Target, the delta subunit of a gammaproteobacterial NAD-dependent formate dehydrogenase: MTFDYNQQHLIKMANQIAGNMPTRENVPAQIVQHMMQFWTPPMRADLKKIAEHTAELLSDDVLAAVAMQD

Starting nanobody: QVQLVESGGGLVQPGGSLRLSCAASGFTFDARLMTWVRQAPGKGPEWIATIFGSGRIRYADSTKGRFTISRDNAKNTLYLQMTSLKPEDTALYYCARLDRDPGSSSSRLYRGPGTQVTVSS

Structure prediction before any mutation:
Amino acid sequence: MTFDYNQQHLIKMANQIAGNMPTRENVPAQIVQHMMQFWTPPMRADLKKIAEHTAELLSDDVLAAVAMQD
Amino acid sequence: QVQLVESGGGLVQPGGSLRLSCAASGFTFDARLMTWVRQAPGKGPEWIATIFGSGRIRYADSTKGRFTISRDNAKNTLYLQMTSLKPEDTALYYCARLDRDPGSSSSRLYRGPGTQVTVSS
């Protein structure tokens, strides 16, 4: 899969969001809450594609958050 | 085509126990993760627990200590053992899997239709 600039930015944002959440609890749930509040449906769909094509570029907590949606 | 089918839901009194199953059928290879999620009417999805391909497990704080996630790789089945059930656990419980495609570095996300758990007197 060839990433464009927007997809590389989504990877960075998702991993940064995961790293900035309180670390002792519900990080996947907090990521989902953040994405539902601040990301557009196309951005969330793109993250799902990234998780499917190159899961290794996303943190475990981001992957768990993607699995919660749709 | 992978299909996920949850079962084991039902009506149970407060304090009761249930064991949910999520059976995967079709051509599965390796799960990168398997997770349980619940959704009560009018609410967003709530993460319950995830088991990763490494075997590492994470739990949501709201159900930690009461719910246990496990898997049986030979049966391609994910389990959720629930104890000390409360009315607030009432929800549709569904599973999701991120499975690696055979012969590929890519994966696919699969989601089941869910099984209803109702905790009421």
């Amino acid at each position: 899969m060839t990433f464009d600039y927007n997809q590389q930015h989504l990877i960075k944002m998702a991993n940064q969001i995961a790293g900035n959440m309180p670390t002792r609890e519900n990080v996947p749930a907090q990521i989902v809450q953040h994405m539902m509040q601040f990301w557009t449906p196309p951005m969330r769909a793109d993250l799902k594609k990234i998780a499917e094509h190159t899961a290794e570029l996303l943190s475990d907590d981001v992957l768990a958050a993607v699995a919660m949606q749709d | 085509q992978v299909q996920l089918v949850e079962s084991g839901g039902g009506l149970v009194q407060p304090g009761g126990s249930l064991r949910l199953s999520c059976a995967a059928s079709g051509f599965t290879f390796d799960a990168r993760l398997m997770t349980w999620v619940r959704q009560a009417p009018g609410k967003g999805p709530e993460w319950i627990a995830t088991i990763f391909g490494s075997g590492r497990i994470r739990y949501a704080d709201s159900t930690k200590g009461r719910f246990t996630i496990s898997r049986d790789n030979a049966k391609n089945t994910l389990y959720l053992q629930m104890t000390s059930l409360k009315p607030e656990d009432t929800a549709l419980y569904y599973c999701a899997r991120l499975d690696r495609d055979p012969g590929s570095s890519s994966s696919r996300l699969y989601r089941g239709p869910g099984t209803q758990v109702t905790v009421s007197s």

The target site is mostly helical, with acidic Glu52, Asp60 and Asp61 near nonpolar Leu63, Val66, Ala67 and Met68. All structures and outcomes here are computed, not measured. Numbering is sequential along each chain. Each step swaps binder residues in the reference, the best design so far.

Binder Arg56 forms a salt bridge with target Asp60, and Ser107 shares a backbone hydrogen bond with target Glu52. Frankly, are p.Arg56Leu and p.Ser107Val bad news for binding?

Prediction: Yes, binding suffers greatly, and the reference stands. No reliable complex emerges. Losing a charge pair may matter, though neither swap is tested alone.

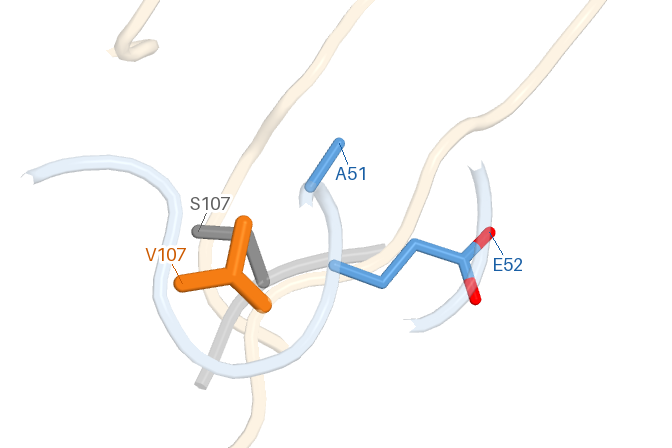
The p.Ser107Val swap, old side chain gray and new orange, with target Ala51 and Glu52 in blue. Throughout, dashed lines are the polar contacts of just the one model drawn; the description keeps to bonds found in a majority of the models.

In CDR3, Arg108 grazes target Glu52, while Leu109 nestles against target Lys48, Glu52, Val66 and Ala67. How would you characterise p.Arg108Phe with p.Leu109Ile?

Prediction: Strongly unfavourable, so neither is kept. The binder's placement becomes uncertain. Isoleucine branches nearer the backbone and may fit poorly, while phenylalanine removes a charge suited to this acidic patch.

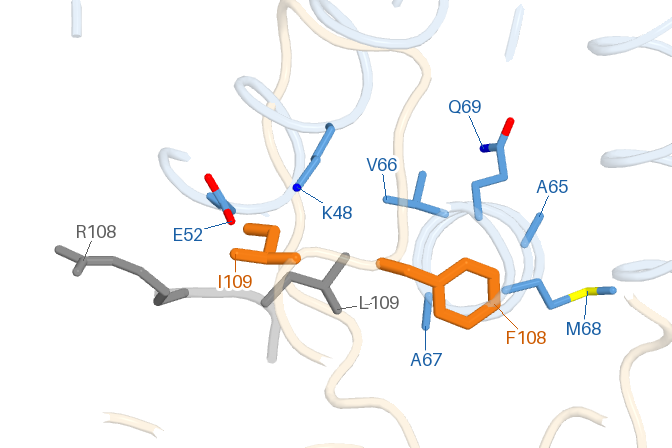
Swaps p.Leu109Ile and p.Arg108Phe, overlaid on the earlier pose, with target Lys48, Glu52, Val66 and Ala67.

Binder Arg58 pairs with target Asp61, and Ser106 brushes target Glu52 and His53. How would a version differing only by p.Arg58Ser and p.Ser106Pro compare?

Prediction: Far lower affinity than the reference, which stays. No dependable pose appears, perhaps because serine cannot replace the salt bridge or proline constrains CDR3.

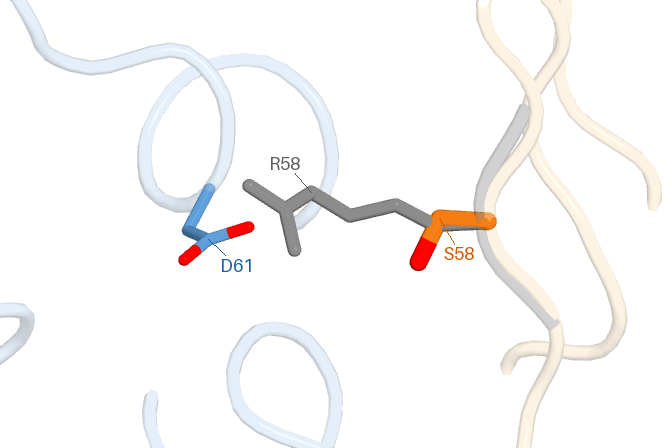
Swap p.Arg58Ser, overlaid on the earlier pose, with target Asp61.

In CDR1, Leu33 rests on target Leu63, while Met34 has no lasting target contact. Is p.Leu33Tyr with p.Met34Ser beneficial, detrimental or neutral?

Prediction: Highly beneficial, and this becomes the reference. Tyr33 keeps the packing and hydrogen-bonds to Leu63's backbone. Binder Trp47 gains target Ala64, and Arg58 bridges to target Asp60. Binder Arg32 leaves target Ala55, and binder Asp61 eases away from like-charged target Glu25. Either swap could be helping the binder settle.

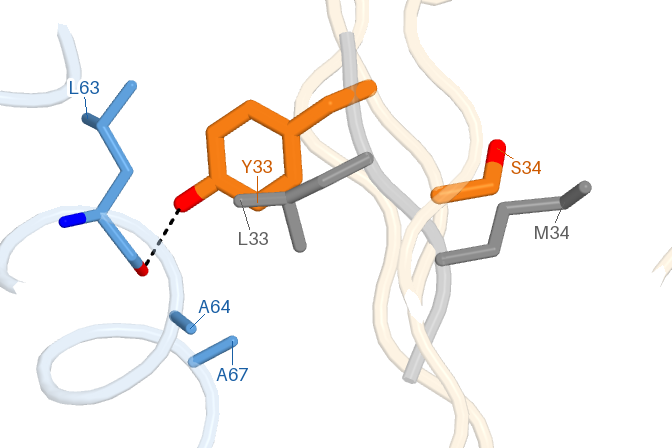
Swaps p.Leu33Tyr and p.Met34Ser with target Leu63, Ala64 and Ala67.

Binder Arg32 now forms a salt bridge with target Glu56, while Gly53 in CDR2 has no regular partner. Would p.Arg32Ile with p.Gly53Arg be a step backward?

Prediction: No, a step forward, and both are kept. Ile32 only skims target Ala55, and Arg53 finds no steady contact, so the contacts leave the gain unexplained.

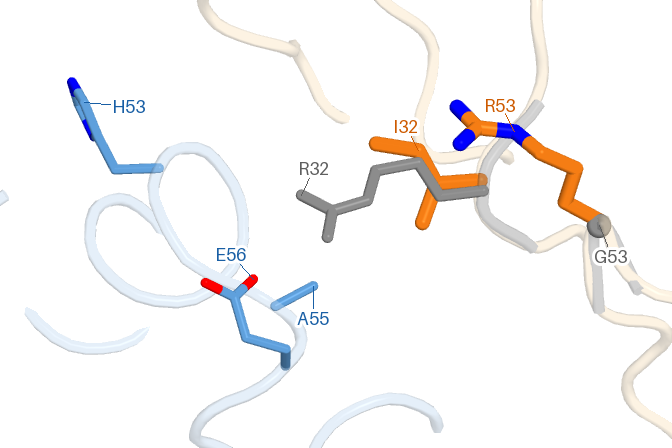
Swaps p.Arg32Ile and p.Gly53Arg with target His53, Ala55 and Glu56.

Binder Ser106 and Arg108 both lightly touch target Glu52. Do p.Ser106Thr and p.Arg108Asn spell trouble?

Prediction: Yes, binding suffers badly, and both are dropped. With no trustworthy pose, the cause is unclear, but these peripheral residues may support CDR3's shape or charge.

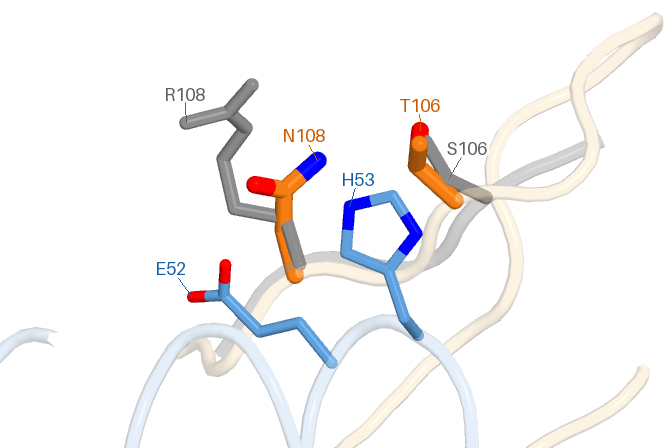
Swaps p.Ser106Thr and p.Arg108Asn with target Glu52 and His53.

Phe52 in CDR2 lies against target Asp60, and binder Ser106 skirts target Glu52 and His53. What is the effect of p.Phe52Tyr with p.Ser106Tyr?

Prediction: Neutral, with binding about the same and the reference unchanged. Tyr52 adds a hydrogen bond to Asp60 and Tyr106 meets His53, but binder Arg58 loses its bridge to Asp60. Gains and losses may cancel.

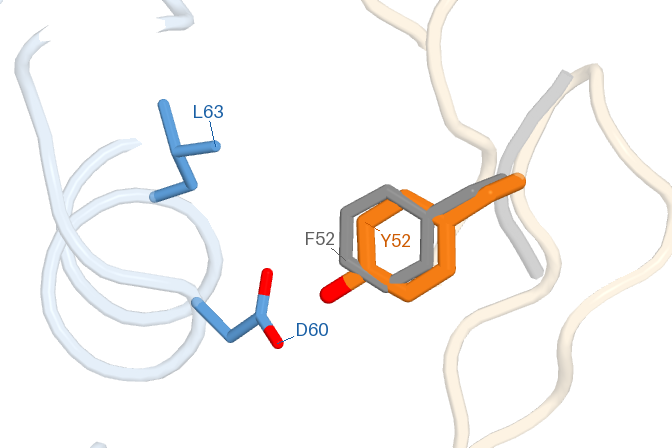
Swap p.Phe52Tyr with target Asp60 and Leu63.

Binder Leu98 and Leu109 both press against target Glu52. Imagine a version with p.Leu98His and p.Leu109Met: how would its affinity compare?

Prediction: Much lower, so the reference holds. The model cannot place the binder firmly. Polar histidine or flexible methionine may be a poor substitute for leucine's compact packing.

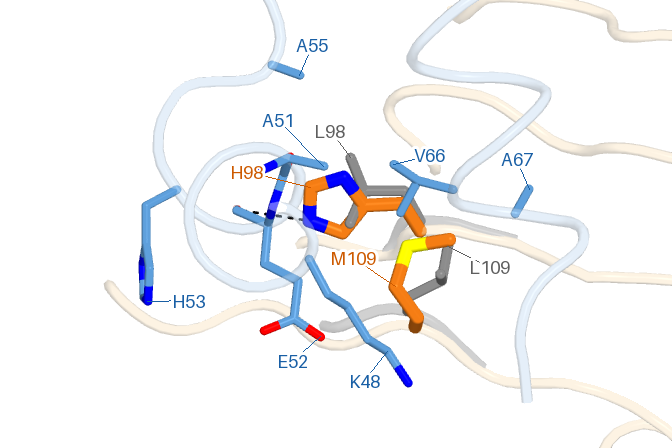
Swaps p.Leu109Met and p.Leu98His with target Lys48, Glu52, Val66 and Ala67.

Thr35 in CDR1 and Leu109 in CDR3 both contact target Ala67. Which label fits p.Thr35Ala with p.Leu109Arg: beneficial, detrimental or neutral?

Prediction: Severely detrimental, and neither carries forward. The pose is unresolved. Alanine offers less packing surface, and arginine may put a charge against target Val66 and Ala67.

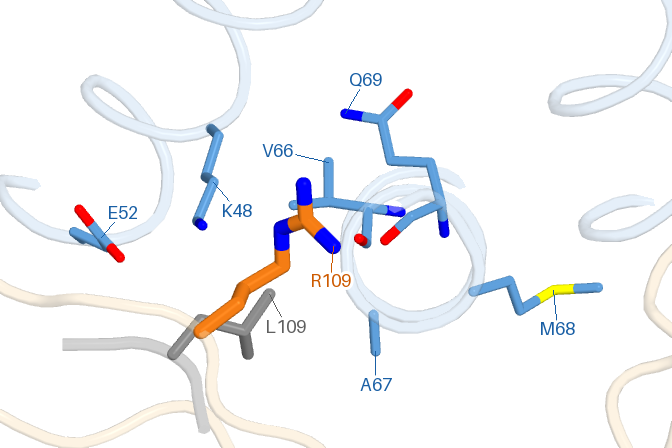
Swap p.Leu109Arg, overlaid on the earlier pose, with target Lys48, Glu52, Val66 and Ala67.

In CDR3, Asp99 lacks a steady target partner, and Ser107 bonds backbone to backbone with target Glu52. Would p.Asp99Ile with p.Ser107Arg set the binder back?

Prediction: No, binding improves, giving a new reference. Arg107 lies against Glu52 in place of the backbone bond. Both swaps make the binder more positive, which plausibly suits this acidic surface even without a new salt bridge.

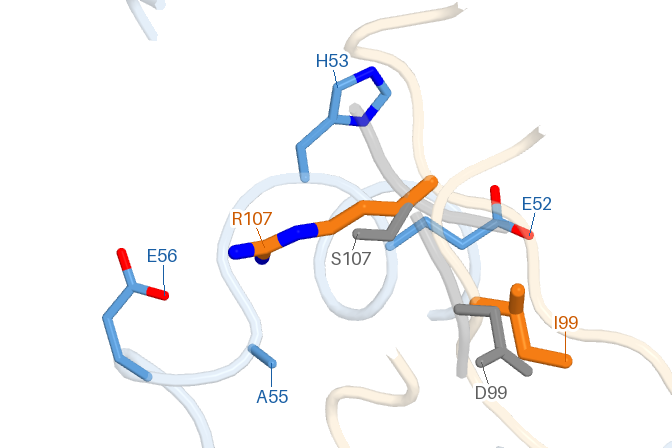
Swaps p.Ser107Arg and p.Asp99Ile with target Glu52, His53, Ala55 and Glu56.

Binder Ile32 skims target Ala55, and Tyr33 hydrogen-bonds to target Leu63. Honestly, are p.Ile32Thr and p.Tyr33Phe bad news?

Prediction: No, the news is neutral, and the reference stays. Thr32 remains marginal. Phe33 loses the bond but touches target Leu63 and Ala67, while binder Arg107 bonds to the backbones of target Glu52 and His53. The ring may matter more than its hydroxyl, or the new contacts may compensate.

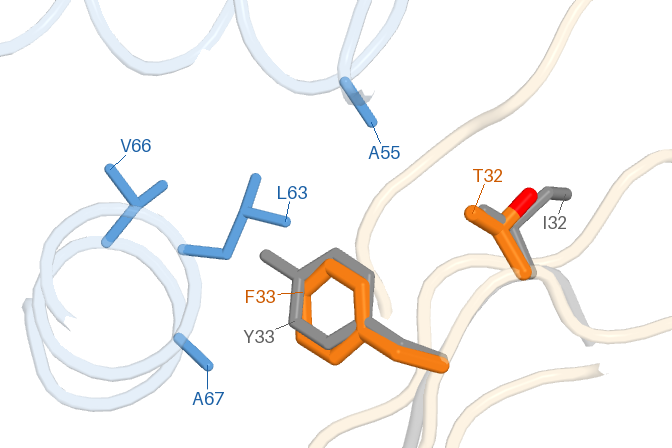
Swaps p.Tyr33Phe and p.Ile32Thr with target Ala55, Leu63 and Ala67.

Binder Thr35 sits against target Ala67, and Arg107 against target Glu52. How would you describe the effect of p.Thr35Tyr with p.Arg107Asn?

Prediction: Very unfavourable, so both are discarded. No convincing complex forms in the model. Tyrosine may crowd Ala67, and asparagine gives up a positive charge near Glu52.

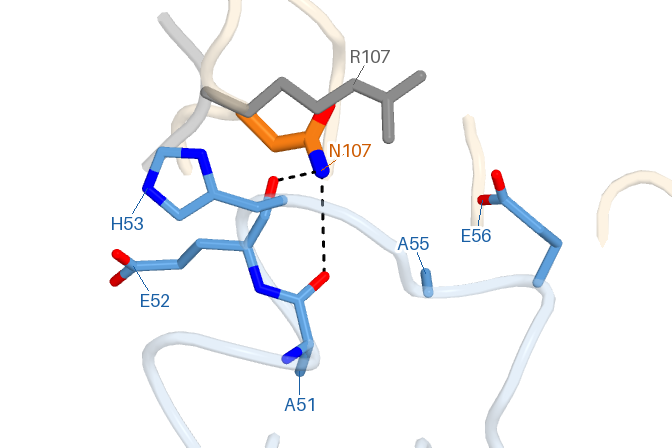
Swap p.Arg107Asn with target Glu52, His53 and Glu56.

Binder Phe52 covers target Asp60, while Arg108 just reaches target Glu52. How would a version carrying p.Phe52Val and p.Arg108Asn compare?

Prediction: Lower affinity than the reference, which remains. Asn108 still grazes Glu52, but Val52 loses contact. The binder's Tyr33 hydrogen bond, Thr35 packing and Arg58 salt bridge also go, suggesting that the ring helps seat this face.

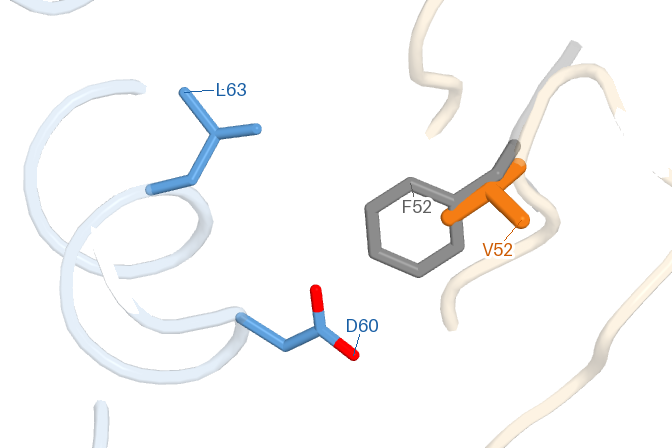
Swap p.Phe52Val with target Asp60 and Leu63.

In CDR3, Ala96 meets target Ala67, and Leu98 meets target Glu52. Is p.Ala96Ile with p.Leu98Lys best called beneficial, detrimental or neutral?

Prediction: Sharply detrimental, and neither is retained. The binding geometry is uncertain. Isoleucine may be too bulky, or lysine's charge may not make up for leucine's packing.

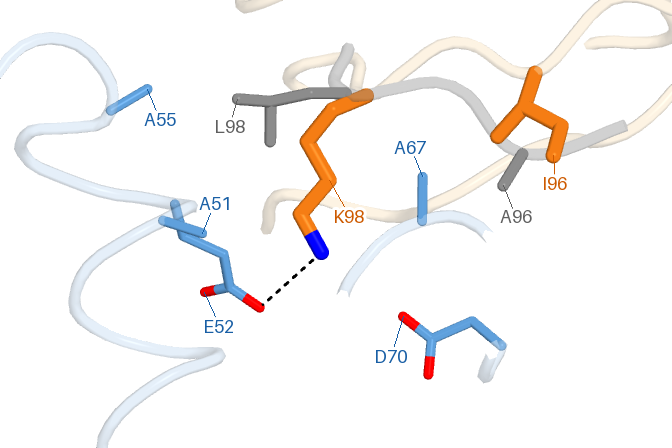
Swaps p.Leu98Lys and p.Ala96Ile with target Glu52, Ala55 and Ala67.

Binder Ile32 brushes target Ala55, and Arg58 pairs with target Asp60. Would p.Ile32Phe with p.Arg58Asn lose ground?

Prediction: Yes, binding worsens, and the reference holds. Phe32 leans on target Ala55 and Glu56, Asn58 hydrogen-bonds to Asp60, and binder Arg107 trades packing for bonds to the target backbone. These may not repay the lost salt bridge.

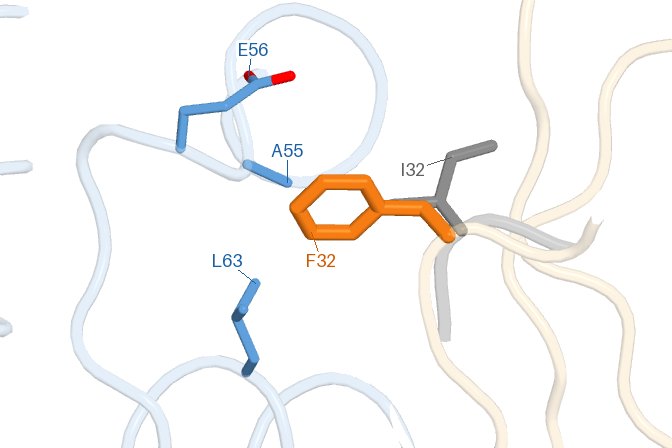
Swap p.Ile32Phe with target Ala55, Glu56 and Leu63.

Binder Phe52 rests on target Asp60, and Leu109 on target Lys48, Glu52 and Val66. Are p.Phe52Gln and p.Leu109Asn bad news?

Prediction: Yes, binding suffers heavily, and both are rejected. Gln52 hydrogen-bonds to Asp60 and Asn109 keeps a backbone bond to Glu52, but both lose their packing. Binder Tyr33's bond and Thr35's contact vanish too. Polar bonds seem unable to replace the nonpolar surface.

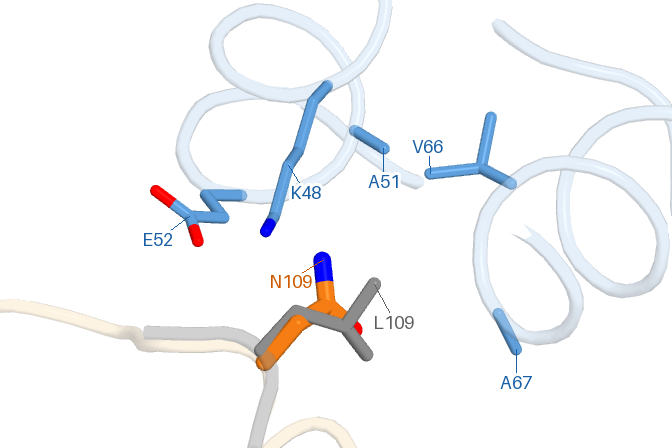
Swap p.Leu109Asn with target Lys48, Glu52 and Val66.

The best design overall, predicted to bind far better than the start, carries p.Arg32Ile, p.Leu33Tyr, p.Met34Ser, p.Gly53Arg, p.Asp99Ile and p.Ser107Arg: QVQLVESGGGLVQPGGSLRLSCAASGFTFDAIYSTWVRQAPGKGPEWIATIFRSGRIRYADSTKGRFTISRDNAKNTLYLQMTSLKPEDTALYYCARLIRDPGSSSRRLYRGPGTQVTVSS

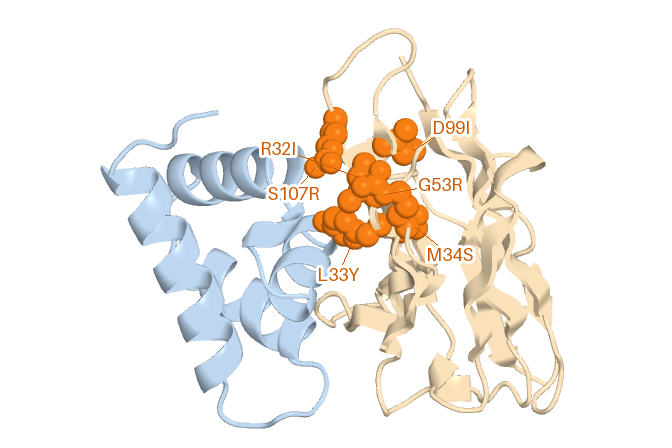
The final complex, target pale blue and binder pale orange, with side chains changed from the start as orange spheres.

What does this target want from a binder?

The predictions favor aromatic rings at binder positions 33 and 52, against target Leu63 and Asp60, and leucines at 98 and 109 around target Glu52. They favor small residues at binder 35 and 96, facing target Ala67, and arginines at 56, 58 and 107 beside the target's acids. Framework Val37, Pro45, Trp47 and Tyr94 surround target Met68 but are never varied.

The predictions argue against replacing binder Leu109 or Arg108, shrinking Phe52, crowding target Ala67 or removing the arginines that pair with target Asp60. Binder position 32 appears more forgiving. Because swaps always come in pairs, each single-position preference remains an inference.